Mutating a nanobody against an archaeal beta-propeller

The target is a six-bladed beta-propeller from a Nitrososphaerota archaeon, and the binder is a 123-residue nanobody. All structures and outcomes here are predicted by a model, not measured.

Target sequence: MDTFTSQTGGGSEVLKFNNNGTFMEKWGAYGSGAKQFVRPHGIAFDSKDYMYITDMGNSRVQKFDKNGTFILTWGSYGTGKDLFSGSIPGIAVDSKGFVYVIDRLESRIQKFDGIGTLKAMWGSKGSSLGELNKPEDIAINNKTGEVFITDTQNSRVQVFHIE

Starting nanobody: QVQLQESGGGLVQAGSSLRLACAATGSVSDISSMGWYRQAPGKQRGMVAIINRQGSTLYADSVKGRFTISRDNAKNTVYLQMNSLKPEDTATYYCHADILISRGGSVSVSDYWGQGTQVTVSS

The predicted pose of the binder on its target:
């Protein structure tokens, strides 16, 4: 697959480029409706090319198909289950299609299925093993099931195993 | 704990409709999703349809456009409307629920299953 996708920080648009860096298309607008964004940040894809974007200023995740069609959204501002702070910079998808969202201000990760059903939540603020301090980024090694989280304000990377 | 009670199965002719119901009782506020799975003799149990507490749905490809999952929040009941039934839809249909378990600030899920209801579609 020769498609390369990126977005600009601080803006309200998604920009798509091919594998050679040639601009292909853009979409998005400022706002809180479908395909609208306030400070979009993290982007991840599942194995069926659905795209998941953290829309930090709206405290939500938006899901799109491979053609950029809006599919669904989940989340709102808060601290409880299924809720997000205004700072959700990291997102990743594993080989089974589970979506992991970093909540930087709540110092936790929430795991969802591809339709936004909460499956797990872990992490709390601190410096002990398993505790996090303003984590920012997440990556998954799908060959090993290892989930790498930058535990930024503890100056470390923590590694968790997918169940 | 959650208990799941299924109803609505039966024997029908191809092209007919059936409506399955699954009523949940017990700790229903901890349910994150409910759905239907089916298992024909000699086959693995497979997902048919899921609806989560936000109302988002997922369907198996083989049933899209023919089956509809819905819920009645007041009764904690999910329904599967099965239209244009085919002999290939013959199976035991199981209600399933994901239950959120909270421990020390962490959350995980546990599975609950109904007893199953038989759907048989004759040609």
């Amino acid at each position: 697959m020769d498609t390369f996708t990126s977005q600009t920080g601080g803006g309200s648009e998604v920009l798509k480029f091919n594998n050679n860096g040639t601009f292909m298309e853009k979409w998005g607008a400022y706002g809180s409706g479908a395909k609208q964004f306030v400070r979009p940040h993290g982007i991840a894809f599942d194995s069926k090319d659905y795209m998941y974007i953290t829309d930090m200023g709206n405290s939500r995740v938006q899901k799109f198909d491979k053609n950029g069609t809006f599919i669904l959204t989940w989340g709102s501002y808060g601290t409880g289950k299924d809720l997000f702070s205004g700072s959700i910079p990291g997102i990743a998808v594993d080989s089974k299609g589970f979506v992991y969202v970093i909540d930087r201000l709540e110092s936790r990760i929430q795991k969802f299925d591809g339709i936004g059903t909460l499956k797990a939540m872990w992490g709390s603020k601190g410096s002990s093993l398993g505790e996090l301090n303003k984590p920012e980024d997440i990556a998954i090694n799908n060959k090993t099931g290892e989930v790498f989280i930058t535990d930024t304000q503890n100056s470390r990377v923590q590694v968790f195993h997918i169940e | 704990q959650v208990q799941l009670q299924e109803s609505g199965g039966g024997l029908v002719q191809a092209g007919s409709s059936l409506r399955l119901a699954c009523a949940a009782t017990g700790s229903v506020s901890d349910i994150s999703s409910m759905g239907w799975y089916r298992q024909a003799p000699g086959k693995q149990r497979g997902m048919v349809a899921i609806i989560n507490r936000q109302g988002s749905t997922l369907y198996a490809d083989s049933v899209k456009g023919r089956f509809t999952i819905s819920r009645d929040n007041a009764k904690n009941t999910v329904y599967l409307q099965m239209n244009s039934l085919k002999p290939e839809d013959t199976a035991t249909y199981y209600c399933h629920a994901d239950i959120l378990i909270s421990r020390g600030g962490s959350v995980s899920v546990s599975d609950y299953w109904g007893q199953g209801t038989q759907v048989t579609v004759s040609s």

Numbering runs sequentially along each chain, without an antibody scheme. In the binder's CDR2, N52 hydrogen-bonds to target T117 and the I115 backbone, R53 forms a salt bridge with target D82, and L58 rests against target I115. In CDR3, D98 pairs with target K119, while L100, V107 and V109 lie against target L118, K81/M121 and K119, respectively.

Each round mutates the parent, the best design so far. Mutated residues are always the binder's, and the residues they contact are the target's.

Problem. Consider D98E in CDR3, where aspartate forms a salt bridge with target K119. Does it raise, lower or preserve predicted binding?

Solution. It raises it, and D98E joins the parent. Glutamate keeps the bridge and also lies against K119, while binder S32 gains a hydrogen bond to the target L118 backbone. The extra methylene probably lets the acid meet the lysine more comfortably.

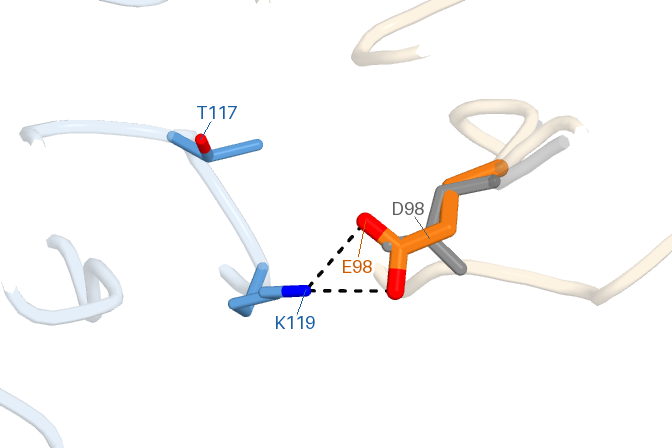
D98E near target T117 and K119, with the old side chain gray, the new one orange and target residues blue. These views use one predicted model apiece and draw its polar contacts as dashes; the discussion ignores those that don't recur across predictions.

Problem. CDR3's V109 rests against target K119, and their backbones hydrogen-bond. Describe the change in predicted affinity from V109Y.

Solution. Predicted affinity falls, so valine stays. Tyrosine still touches K119, but the backbone bond disappears, as does binder S32's bond to target L118. The large ring may push the backbones apart.

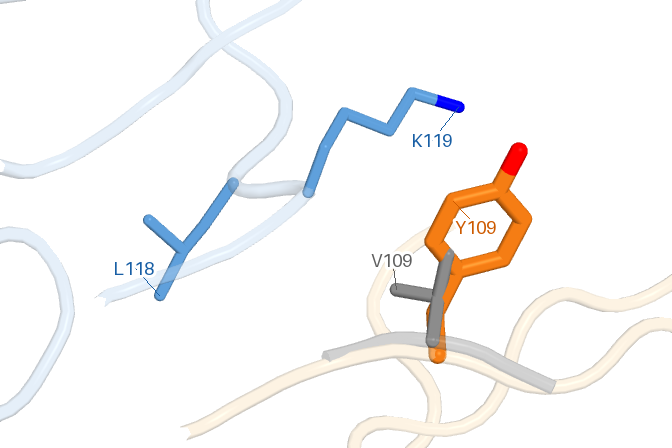
V109Y with target L118 and K119.

Problem. Say we put S56Y into CDR2, where serine sits against target I115. Predicted gain, loss or no real change?

Solution. No real change, and the parent stands. Tyrosine touches L72, T73 and I115 and hydrogen-bonds to the T73 backbone. Binder Q54 gains a bond to the target G116 backbone, while binder S32 loses its bond to L118. These changes may cancel out.

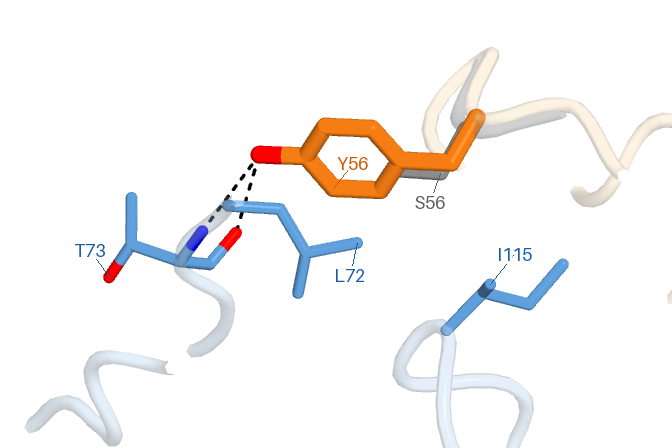
S56Y with target L72, T73 and I115.

Problem. Does predicted binding get worse or better with S56Q, replacing the same serine beside target I115?

Solution. Most likely neither, so it is not kept. Glutamine contacts L72 and I115 and bonds to the T73 backbone. Binder D30 pairs with target K81, and binder Q54 bonds to the target G75 backbone. Why these additions bring no benefit is unclear.

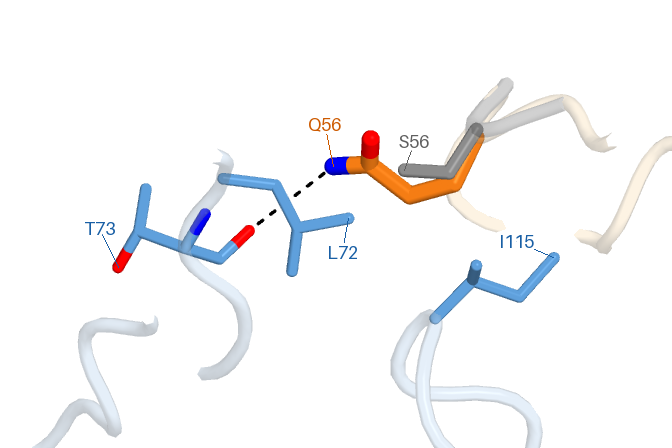
S56Q with target L72, T73 and I115.

Problem. CDR3's S106 only grazes target M121 and W122. Good or bad for predicted binding: S106Y?

Solution. Good, and the parent now carries D98E/S106Y. Tyrosine settles against W122, and binder D30 gains a salt bridge with target K81. An aromatic ring plausibly covers tryptophan surface that serine is too small to reach.

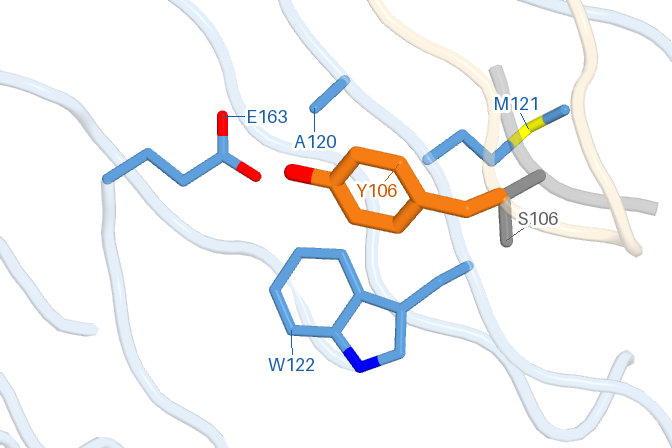
S106Y with target A120, M121, W122 and E163.

Problem. Consider R53W in CDR2, where arginine forms a salt bridge with target D82. Does it raise, lower or preserve predicted binding?

Solution. It lowers it, and arginine stays. Tryptophan touches D82 and hydrogen-bonds to it, but a neutral indole is probably a poor substitute for a positive charge beside this acid.

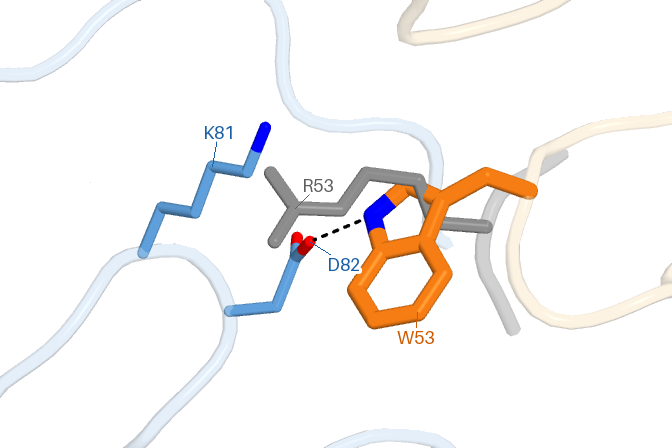
R53W with target K81 and D82.

Problem. CDR1's D30 has a salt bridge to target K81. How does predicted affinity respond to D30E?

Solution. It holds steady, and the parent is unchanged. Glutamate makes the same bridge, perhaps because the flexible lysine accommodates either length of acid.

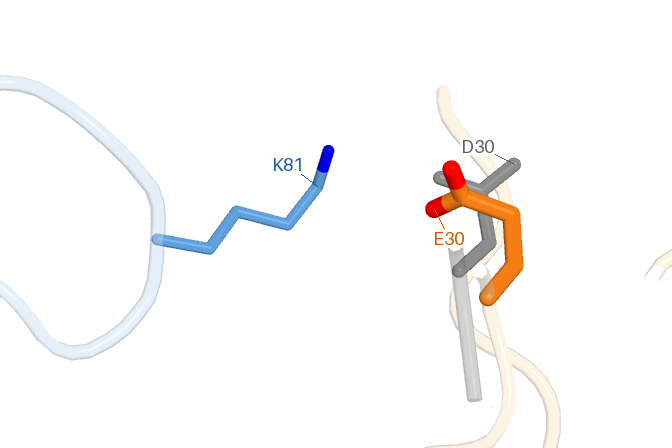
D30E with target K81.

Problem. Say we introduce S32I in CDR1, where serine hydrogen-bonds to the target L118 backbone. Predicted gain, loss or no real change?

Solution. A large loss, so it is discarded. Isoleucine contacts T117 but lacks the hydrogen bond. The binder also loses D30's bridge to K81, Q54's contact with W74 and E98's packing against K119. Such widespread disruption suggests that the branched side chain is too bulky here.

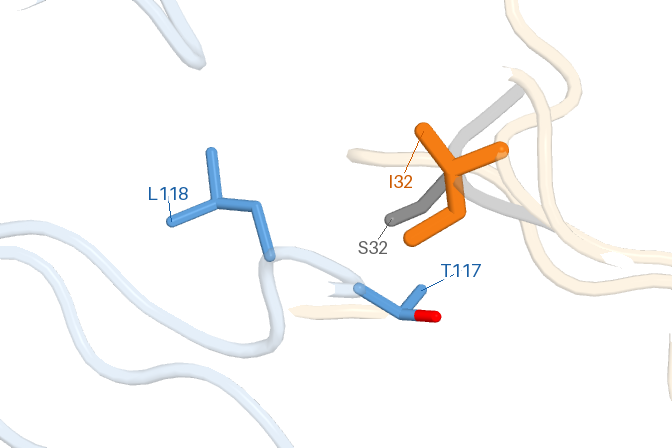
S32I with target T117 and L118.

Problem. Is predicted binding worse or better with S32A, at the same serine bonded to target L118?

Solution. Most likely neither, and serine stays. Alanine cannot make that bond and only brushes T117 and L118. The hydroxyl therefore seems dispensable, which points to size as isoleucine's problem.

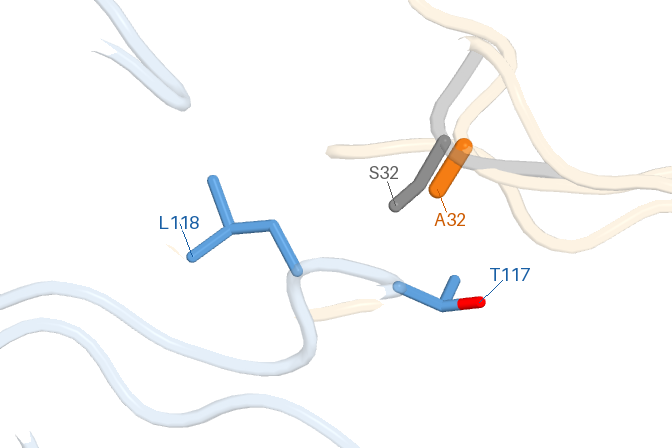
S32A with target T117 and L118.

Problem. In the current parent, CDR2's S56 makes only faint contact with target I115. Good or bad for predicted binding: S56N?

Solution. Good, and the parent becomes D98E/S106Y/S56N. Asparagine nestles against L72 and I115 and hydrogen-bonds to the backbones of T73 and I115. Tyrosine and glutamine, tested in an earlier parent, also reach T73 but lack the I115 bond. The shorter amide may be the right length to link both.

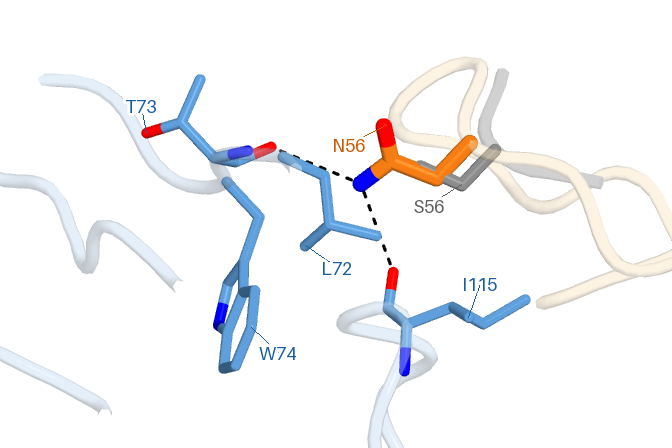
S56N with target L72, T73, W74 and I115.

Problem. CDR3's V107 touches target K81 and M121 and pairs its backbone with M121's. Does V107A raise, lower or preserve predicted binding?

Solution. It preserves it, so valine stays. Alanine gives up the packing but keeps the backbone bond, which may matter more. Binder Y106 and S108 gain contact with target A120, while binder L100 leaves target L118.

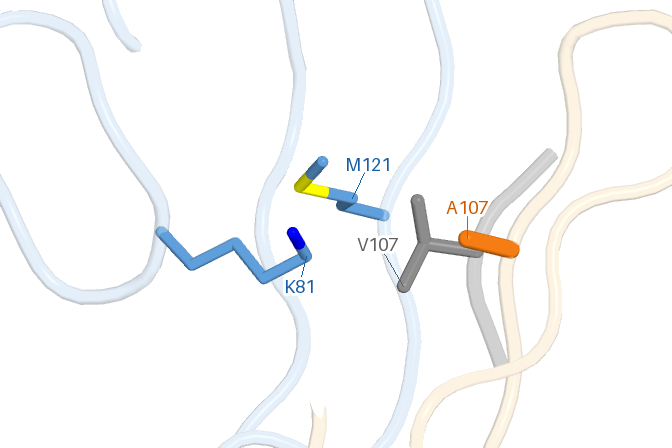
V107A with target K81 and M121.

Problem. Describe the change in predicted affinity from V107F, which enlarges that valine beside target K81 and M121.

Solution. Predicted affinity holds steady, and the parent stands. Phenylalanine leaves K81 but keeps the M121 contact and backbone bond. Binder S108 reaches target A120, and binder L58 loses target I115. Tolerance of both sizes suggests that this position works mainly through its backbone.

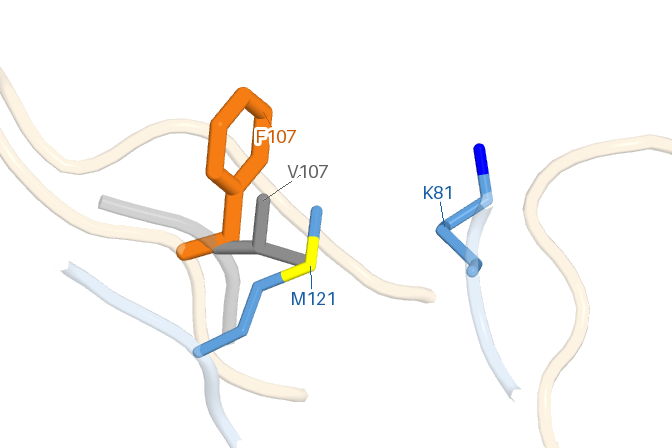
V107F with target K81 and M121.

Problem. Say we make S102D in CDR3, where serine skims target K81. Predicted gain, loss or no real change?

Solution. No real change, and it is not kept. Despite the nearby lysine, aspartate finds no lasting partner, so it probably faces solvent.

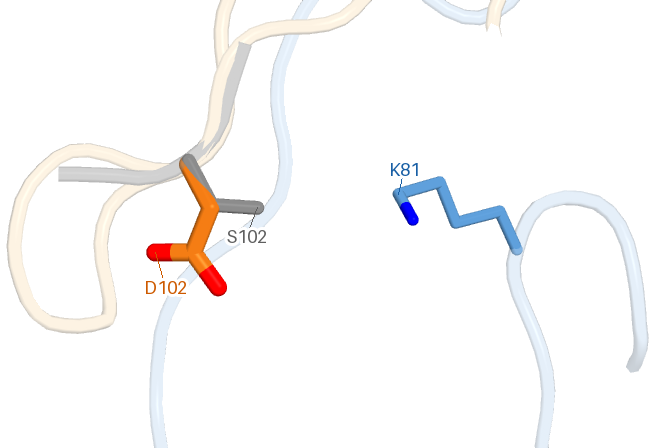
S102D with target K81.

Problem. Does predicted binding get worse or better with D30F, replacing the CDR1 acid paired with target K81?

Solution. Most likely neither, so aspartate stays. Phenylalanine trades the bridge for packing against K81, D82 and L118. Binder Q54 bonds to target D82, binder Y106 and S108 reach target A120, and binder V107 leaves K81. The new contacts may simply offset the lost ones.

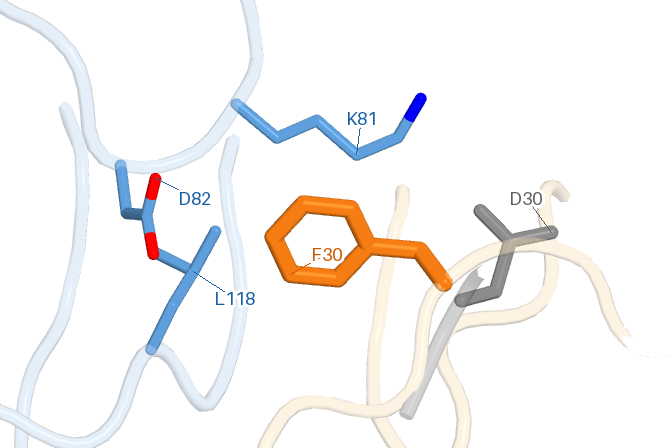
D30F with target K81, D82 and L118.

Problem. Good or bad for predicted binding: S102N, at the CDR3 serine that lightly brushes target K81?

Solution. Neither, and serine stays. Asparagine makes no persistent contact, and binder V107 loses touch with K81. As with aspartate, the side chain seems to sit outside the interface.

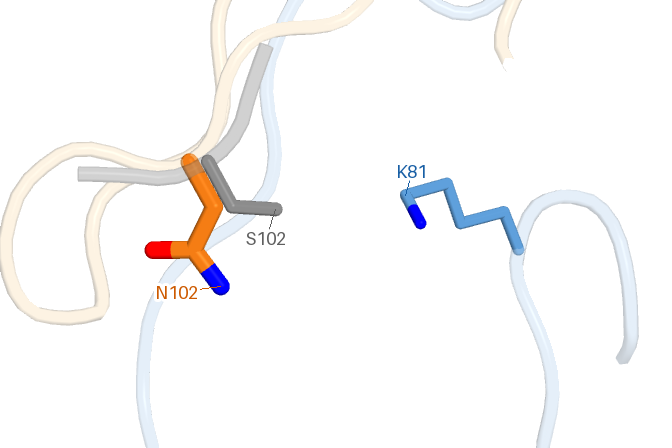
S102N with target K81.

Problem. Consider Y106W in CDR3, where tyrosine lies against target W122. Does it raise, lower or preserve predicted binding?

Solution. It preserves it, and tyrosine stays. Tryptophan keeps W122 and extends to F160 and I162. Covering W122 may already supply most of the benefit available here.

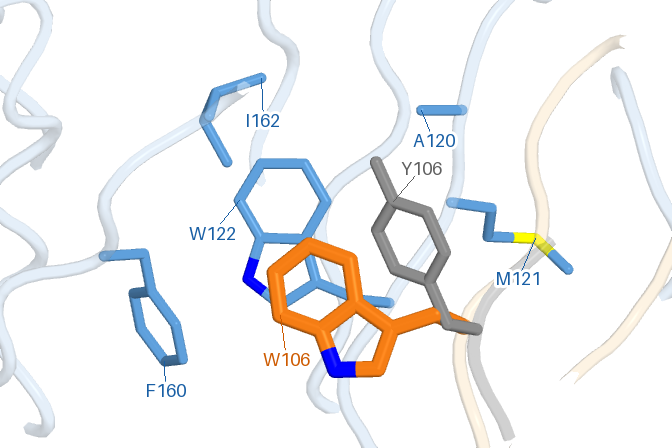
Y106W with target A120, M121, W122, F160 and I162.

Problem. CDR2's L58 rests against target I115. What does L58R do to predicted affinity?

Solution. Predicted affinity holds steady, so leucine stays. Arginine still contacts I115, probably through its aliphatic stem, while binder D30 loses its bridge to target K81 without evident cost.

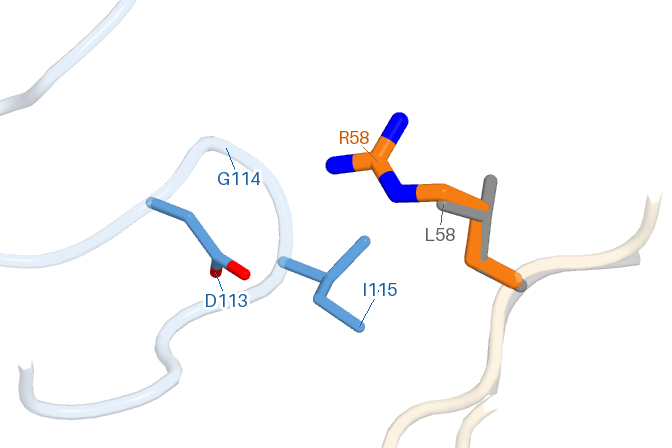
L58R with target D113, G114 and I115.

Problem. Say we make Y106F, removing the hydroxyl from the CDR3 ring beside target W122. Predicted gain, loss or no real change?

Solution. No real change, and the parent stands. Phenylalanine contacts W122 and I162. All the aromatics tested perform alike, so the ring appears to matter more than its polar group.

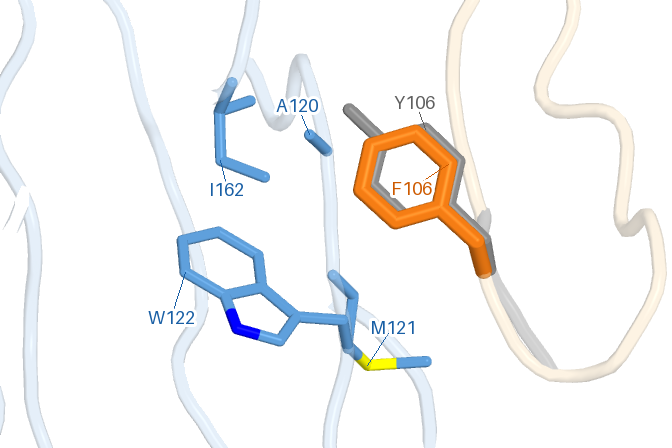
Y106F with target A120, M121, W122 and I162.

The best design overall carries S56N/D98E/S106Y. Its predicted binding is far better than the starting nanobody's, and its interface is modelled with confidence.

Final nanobody: QVQLQESGGGLVQAGSSLRLACAATGSVSDISSMGWYRQAPGKQRGMVAIINRQGNTLYADSVKGRFTISRDNAKNTVYLQMNSLKPEDTATYYCHAEILISRGGYVSVSDYWGQGTQVTVSS

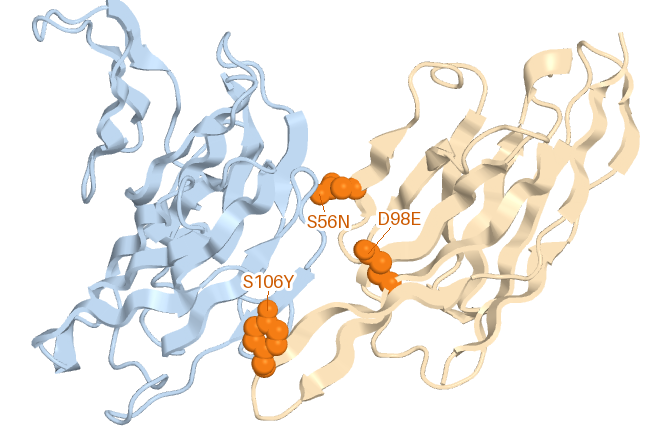
The final complex, with the target pale blue, the binder pale orange and side chains that differ from the start as orange spheres.

The predictions favor a binder that follows target I115 through W122 and reaches across to L72, T73 and D82. On the binder, they favor glutamate at 98 against target K119, arginine at 53 against target D82, an aromatic ring at 106 on target W122, and asparagine at 56 linking the target T73 and I115 backbones. Binder N52 and L100 also contact the target but are untested.

The modelled backbone bonds from binder 107 and 109 to target M121 and K119 appear worth preserving. Position 107 accepts small or large nonpolar side chains, while 109 does better with valine than tyrosine. Binder positions 30, 58 and 102 tolerate the substitutions tried, and extra contacts alone often bring no predicted gain. The predictions argue against trading the charge at 53 for tryptophan and, most strongly, against bulk at 32, where serine or alanine fits.